Substitutions in an antibody Fv designed against a Nocardiopsis AsnC family protein

The binder covered a helical face of an AsnC family protein from Nocardiopsis, where a hydrophobic strip ran among acidic side chains and arginines, and it reached the target's acidic C-terminal tail. All structures and binding outcomes described here were predicted by computation, not measured.

Target sequence: MSAMTERLDELADVARLRREVDVIERDRITAAREAGASWDRIAQTLGIRTRQGAQQRHTALIKATTPEDE

Starting Fv: VH: QVQLVQSGGGVVQPGRSLKLSCLASGYTFTKHDMNWVKQRPGRGLEWIGRIDPESGHTHYNQDFKDRFTISRDKSKNTLYLQMNSLRPEDTAVYYCARQIYVRLTDWGQGTLVTVSS VL: DIQMTQSPSTLSASVGDRVTITCKASENIFIFLSWYQQKPGKAPKLLIYGASSLHTGVPSRFSGSGSGTDFTLTISSLQPDDFATYYCGQGVSSELTFGQGTKVEVK

Structure prediction before any mutation:
Amino acid sequence: MSAMTERLDELADVARLRREVDVIERDRITAAREAGASWDRIAQTLGIRTRQGAQQRHTALIKATTPEDE
Amino acid sequence: QVQLVQSGGGVVQPGRSLKLSCLASGYTFTKHDMNWVKQRPGRGLEWIGRIDPESGHTHYNQDFKDRFTISRDKSKNTLYLQMNSLRPEDTAVYYCARQIYVRLTDWGQGTLVTVSS
Amino acid sequence: DIQMTQSPSTLSASVGDRVTITCKASENIFIFLSWYQQKPGKAPKLLIYGASSLHTGVPSRFSGSGSGTDFTLTISSLQPDDFATYYCGQGVSSELTFGQGTKVEVK
Repeated sequence: MSAMTERLDELADVARLRREVDVIERDRITAAREAGASWDRIAQTLGIRTRQGAQQRHTALIKATTPEDE
Repeated sequence: QVQLVQSGGGVVQPGRSLKLSCLASGYTFTKHDMNWVKQRPGRGLEWIGRIDPESGHTHYNQDFKDRFTISRDKSKNTLYLQMNSLRPEDTAVYYCARQIYVRLTDWGQGTLVTVSS
Repeated sequence: DIQMTQSPSTLSASVGDRVTITCKASENIFIFLSWYQQKPGKAPKLLIYGASSLHTGVPSRFSGSGSGTDFTLTISSLQPDDFATYYCGQGVSSELTFGQGTKVEVK
């Protein structure tokens, strides 16, 4: 196995973990909303500047993860 | 509906070979890694390996690497497990499973392989 | 590879009981822990992912907790449908590994 192949496999591992975090983040934002958290509180928790940014983040996560991941 | 339908099992003598199949439907076959998992009677789950169906690249549990080969046919949406030099301890149910990132989200019904003299 | 150790191996319980199963990873897997349920003669089913997130269609009596190396699956009030074997698993490393399984059986 070439060094190039090994480095690409390691990179793919990181990509896989990043995608898993996206699914978890999507679902934990949903759970926070269901428990009564405001978008301002969610933005603060995630280190996002505005409530609109947090809403947009959640929308993007849903779009990126829904067709193939559920 | 994601479905994984397995076939190819049976009773074989030690030293022989067997090829298992797993037909996938309900999703884009090339988008997600596919896995084989072994379960001996009354025992736990043991990961055999996985394949990226797009590229054909594989990763194996070292315990199986020299006797078992994972492959696929993209045109048939089918995953394969080629098992060579079979031993009595290979007697097990074999599952195919679709991997989404770090999770095995969908499993086939299992295929029984019995290695007996 | 990352070794996963479950306890107990077998657990006897009655309908209505609170059931707790633990899983320990040999190294930090953060929150990337999944739980699977398997009934006799059936394939495993994904139950929980991300340590605490319920997979689609899983009843709310199931919950998961933990991070790092120590994880717990809890069934708040055991139902007849919950007698099964439970496995924890990780896919953080290139090799997927599972716990040894915990059989939950009728007392």

Numbering is sequential along each chain and follows no antibody scheme. At the start, the third heavy-chain loop lay around target Glu20, the light chain covered target Leu17 through Arg28, and the first heavy-chain loop met the tail.

The first variant was light-chain I31L+F32N. Light-chain Ile31 had rested on target Ile24, while its neighbour Phe32 covered target Leu17, Glu20, Val21 and Ile24. The pair was expected to lower affinity and was dropped. No reliable pose emerged, but a small polar asparagine would plausibly cover that hydrophobic strip poorly. The leucine may also have contributed.

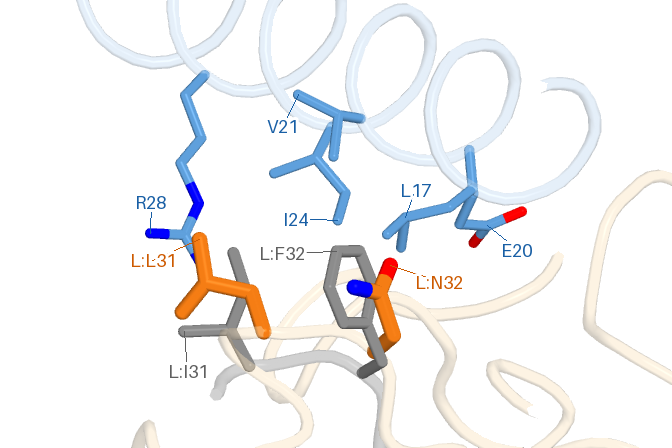
Light-chain I31L+F32N beside target Leu17, Glu20, Val21 and Ile24, with old side chains gray, new ones orange and target residues blue. Dashes in these pictures mark polar contacts in a single prediction; the discussion ignores those that don't recur across predictions.

Heavy-chain V102W + light-chain I31W replaced residues that had touched target Glu20 and Ile24, respectively. In the prediction this looked like a large step backward, and the starting design stayed. The complex could not be placed with confidence, perhaps because one or both tryptophans were too bulky to fit against the helix.

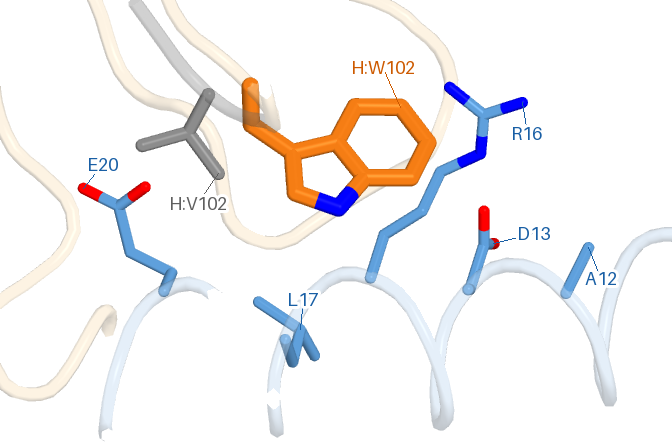
Heavy-chain V102W beside target Asp13, Arg16, Leu17 and Glu20.

Light-chain V92K changed a valine that had leaned on target Leu17. Its computed effect on binding was favorable, and this variant became the working design. The lysine only grazed Leu17, and light-chain Tyr49 lost contact with target Ile24. However, heavy-chain Asp33 gained a salt bridge to target Arg16, heavy-chain Val102 met the same arginine, and heavy-chain His57 reached target Asp9. The benefit may have come from a small shift in seating, or from added positive charge near an acidic surface.

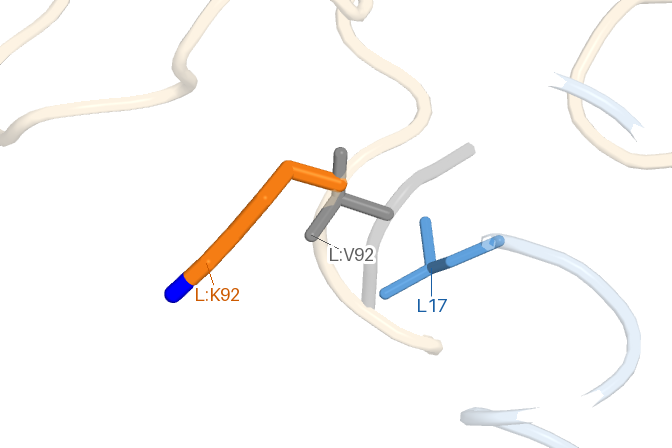
Light-chain V92K beside target Leu17.

Heavy-chain Y101M replaced a tyrosine that had lain across target Arg19, Glu20 and Val23, with a hydrogen bond to the arginine. Following this substitution, the binder was predicted to bind far more weakly, so tyrosine stayed. There was no trustworthy pose to inspect, but a flexible methionine probably could not stand in for the broad, flat ring.

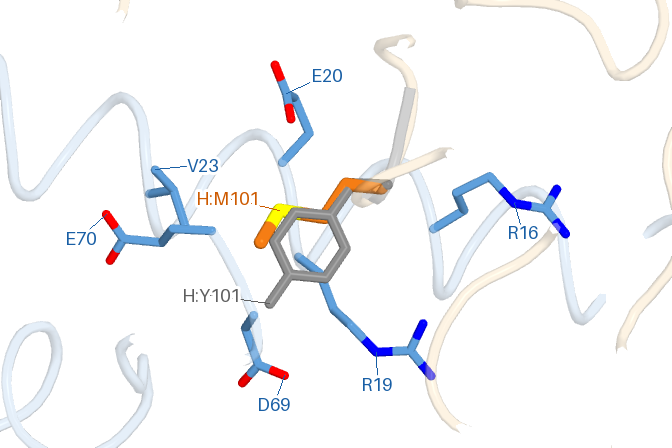
Heavy-chain Y101M beside target Arg19, Glu20 and Val23.

In heavy-chain T28H + light-chain I31P, the threonine had made no lasting target contact and the isoleucine had touched target Ile24. Swapped into the working design, the pair boosted modelled binding and was kept. Proline preserved the Ile24 contact, while histidine brushed target Glu68 and Asp69. Proline may have stiffened its loop and histidine may have suited the acidic tail, but their contributions could not be separated.

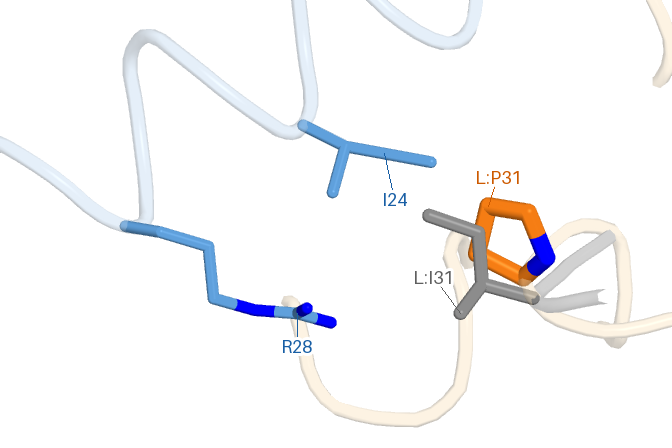
Light-chain I31P beside target Ile24 and Arg28.

Heavy-chain R103L + light-chain A51T replaced an arginine salt-bridged to target Glu20 and an alanine that skimmed target Arg28. The binder's predicted hold loosened, and the pair was set aside. Leucine still touched Glu20 but could not pair with its charge, and threonine made no stable contact. Light-chain Ser53 also lost its hydrogen bond to target Asp27, although light-chain Tyr49 regained target Ile24. The missing polar contacts were a likely cost.

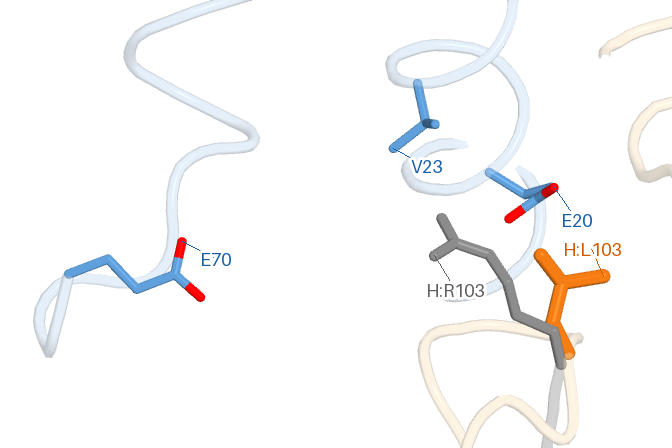
Heavy-chain R103L beside target Glu20, Val23 and Glu70.

Light-chain S53Y replaced the serine hydrogen-bonded to target Asp27. It was expected to reduce affinity and was not kept. The tyrosine lay against target Ile24 and Arg28, but the Asp27 bond disappeared, as did the bonds to Arg28 from light-chain Ser52 and the light-chain Gly50 backbone. The ring seemed to disrupt a polar network worth more than the added packing.

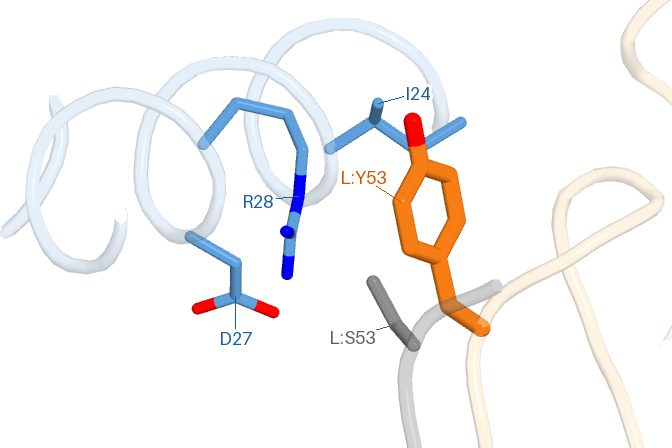
Light-chain S53Y beside target Ile24, Asp27 and Arg28.

Heavy-chain H32Y changed a histidine that was by then hydrogen-bonded to target Asp69. As modelled, it looked like a wash, and the working design was unchanged. Tyrosine bonded to the backbone of target Glu68 instead, and light-chain Ser53 gained a bond to target Arg28. One attachment to the tail had apparently been traded for a comparable one.

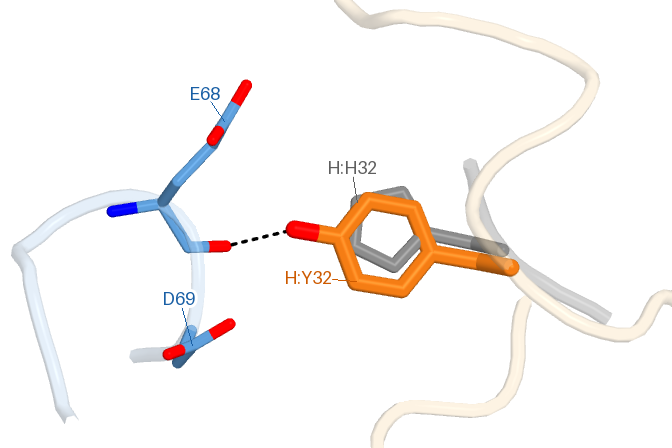
Heavy-chain H32Y beside target Glu68 and Asp69.

Heavy-chain Y101F + light-chain Y49F removed two hydroxyls. The heavy-chain tyrosine had covered target Arg19, Glu20 and Val23, and the light-chain one had touched target Val23 and hydrogen-bonded to target Asp27. The computed effect on binding was about neutral, and neither substitution was adopted. Both rings kept their packing while the Asp27 bond was lost, suggesting that the hydroxyls added little.

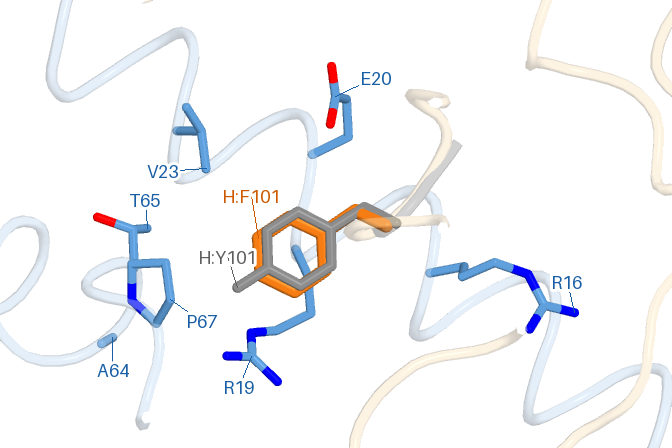
Heavy-chain Y101F beside target Arg19, Glu20 and Val23.

Heavy-chain H32Y + light-chain Y49S+S93A altered the histidine bonded to target Asp69, the framework tyrosine on target Val23 and Asp27, and a serine with no consistent contact. This variant was predicted to bind more strongly and became the working design. Heavy-chain Tyr32 again bonded to the target Glu68 backbone, light-chain Ser49 scarcely reached target Glu20, and light-chain Ala93 found no steady partner. Elsewhere, heavy-chain Gly26 formed a backbone-to-backbone hydrogen bond with target Glu70, heavy-chain Ile100 met target Pro67, and heavy-chain Arg103 met target Val23. Since H32Y alone had been neutral, the gain seemed to need at least one light-chain substitution. Removing the bulky framework ring may have let the target settle closer to the heavy chain.

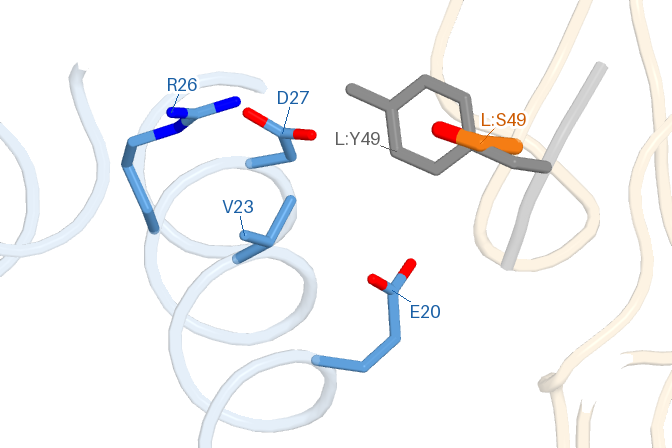
Light-chain Y49S beside target Glu20, Val23, Arg26 and Asp27.

Heavy-chain Y32R + light-chain S52D+S94T replaced the tyrosine bonded to the target Glu68 backbone, a serine bonded to target Arg28, and a serine grazing target Asp13. The modelled hold on the target loosened sharply, and all three were discarded. Light-chain Asp52 made a salt bridge to Arg28, and light-chain Thr94 a hydrogen bond to Asp13. Yet heavy-chain Arg32 only brushed the tail, and heavy-chain Gly26, Arg98 and Ile100 lost their respective contacts with target Glu70, Asp69 and Pro67. Those losses probably outweighed the new contacts, however attractive an arginine near an acidic tail might seem.

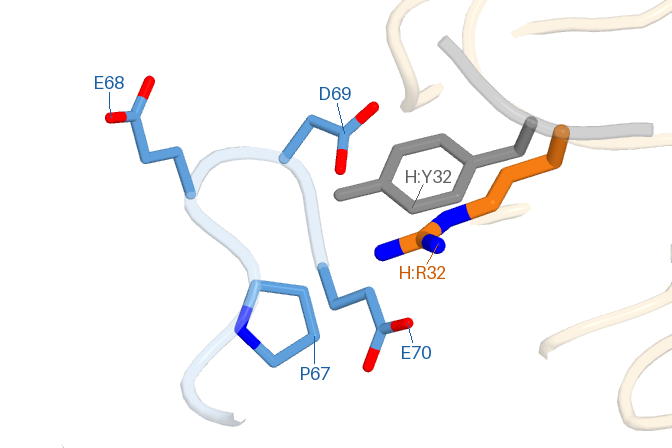
Heavy-chain Y32R beside target Pro67, Glu68, Asp69 and Glu70.

Heavy-chain Y27F + light-chain P31I+A51Q changed residues that had touched target Asp69, Ile24 and, faintly, Arg28. Placed in the working design, the set impaired predicted binding and was dropped. The first two contacts survived, and glutamine hydrogen-bonded to Arg28. Heavy-chain Lys31 gained target Glu68, while heavy-chain His57 lost target Asp9. These contacts did not clearly explain the decline, though losing proline's rigidity was one possibility.

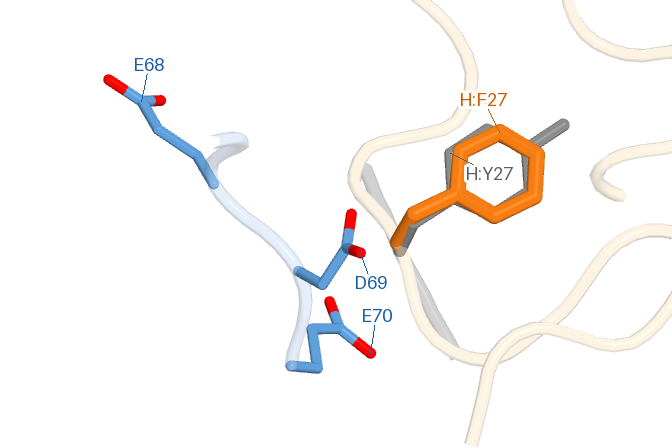
Heavy-chain Y27F beside target Glu68, Asp69 and Glu70.

Heavy-chain R103T replaced the arginine that lay on target Glu20 and Val23 and salt-bridged the glutamate. It was expected to lower affinity greatly, so arginine stayed. Threonine hardly reached Glu20. Together with the earlier leucine variant, this suggested that the position needed both length and positive charge.

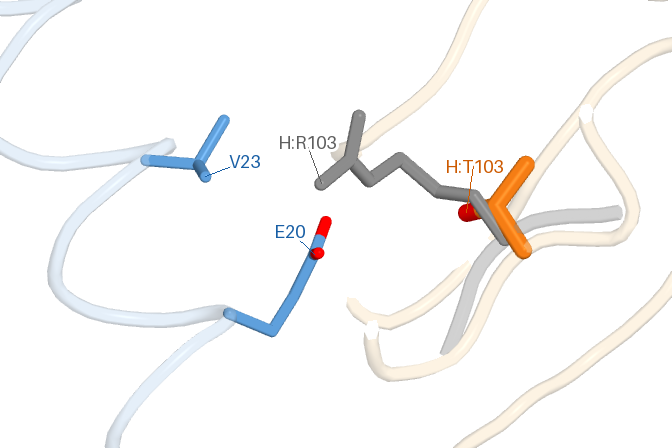
Heavy-chain R103T beside target Glu20 and Val23.

Heavy-chain G26N changed the glycine whose backbone bonded to that of target Glu70. The prediction looked much the same as before, and glycine was retained. Asparagine preserved the bond, which required no side chain. Heavy-chain Lys31 also met target Glu68 and heavy-chain Tyr101 bonded to target Arg19, without evident benefit.

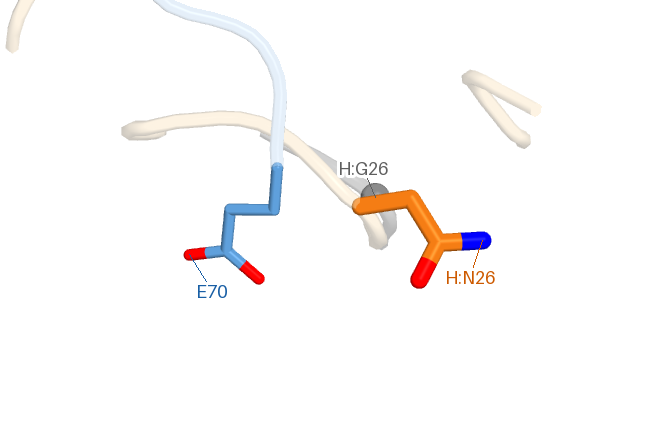
Heavy-chain G26N beside target Glu70.

Heavy-chain G26S+R98S altered the same glycine, bonded to target Glu70, and an arginine salt-bridged to target Asp69. The computed effect on binding was detrimental, and the pair was rejected. Neither serine held a lasting contact, heavy-chain Tyr32 lost its bond to target Glu68, and heavy-chain Ile100 left target Pro67. Because the glycine's position had tolerated asparagine, the lost salt bridge was a plausible cause, but neither serine was tested alone.

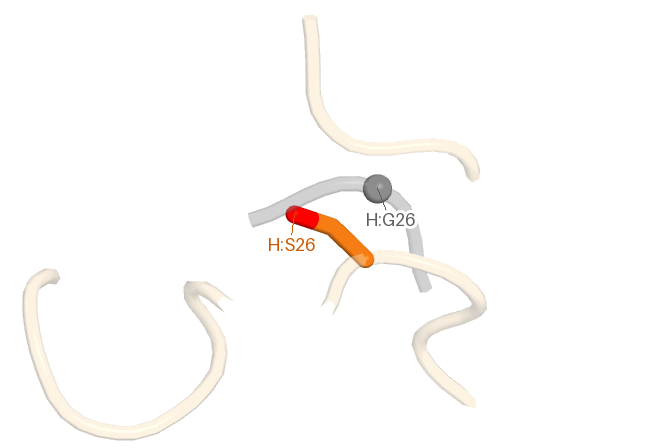
Heavy-chain G26S, with the old binder laid onto the new pose and no target residue near enough to draw.

The best design overall carried heavy-chain T28H+H32Y and light-chain I31P+Y49S+V92K+S93A. It was predicted to bind far better than the starting Fv, with a confidently modelled interface.

Final Fv: VH: QVQLVQSGGGVVQPGRSLKLSCLASGYHFTKYDMNWVKQRPGRGLEWIGRIDPESGHTHYNQDFKDRFTISRDKSKNTLYLQMNSLRPEDTAVYYCARQIYVRLTDWGQGTLVTVSS VL: DIQMTQSPSTLSASVGDRVTITCKASENIFPFLSWYQQKPGKAPKLLISGASSLHTGVPSRFSGSGSGTDFTLTISSLQPDDFATYYCGQGKASELTFGQGTKVEVK

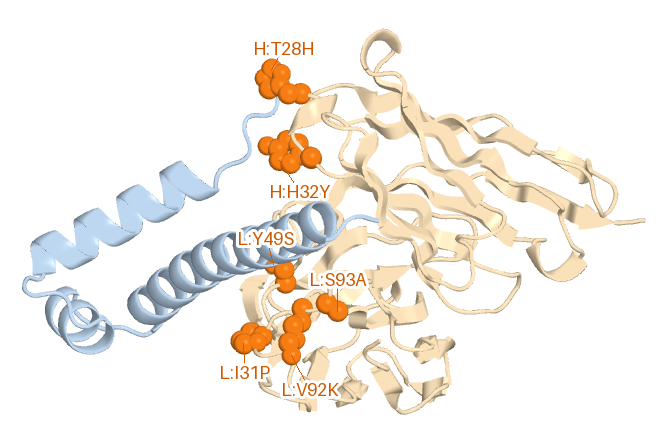
The whole final complex, with the target pale blue, the binder pale orange and side chains that differ from the start as orange spheres.

On the target helix, the predictions favored an aromatic ring at heavy-chain position 101, either tyrosine or phenylalanine, over target Arg19, Glu20 and Val23, with heavy-chain Arg103 pairing with that glutamate. The hydrophobic strip was best served by light-chain Phe32 and a compact Pro31, although both were judged only in combinations. Small serines at light-chain positions 52 and 53 suited target Arg28 and Asp27. Lysine was preferred to valine at light-chain position 92, and light-chain position 49 needed no ring.

At the target's tail, the predictions favored keeping the network of heavy-chain Arg98, Ile100, Tyr32 and the Gly26 backbone along target Pro67 through Glu70. They disfavored losing the central rings or either of those salt-bridging arginines, adding bulk at light-chain position 53, and placing tryptophans together at heavy-chain 102 and light-chain 31. New contacts were a poor guide to predicted affinity when they came at the expense of these established ones.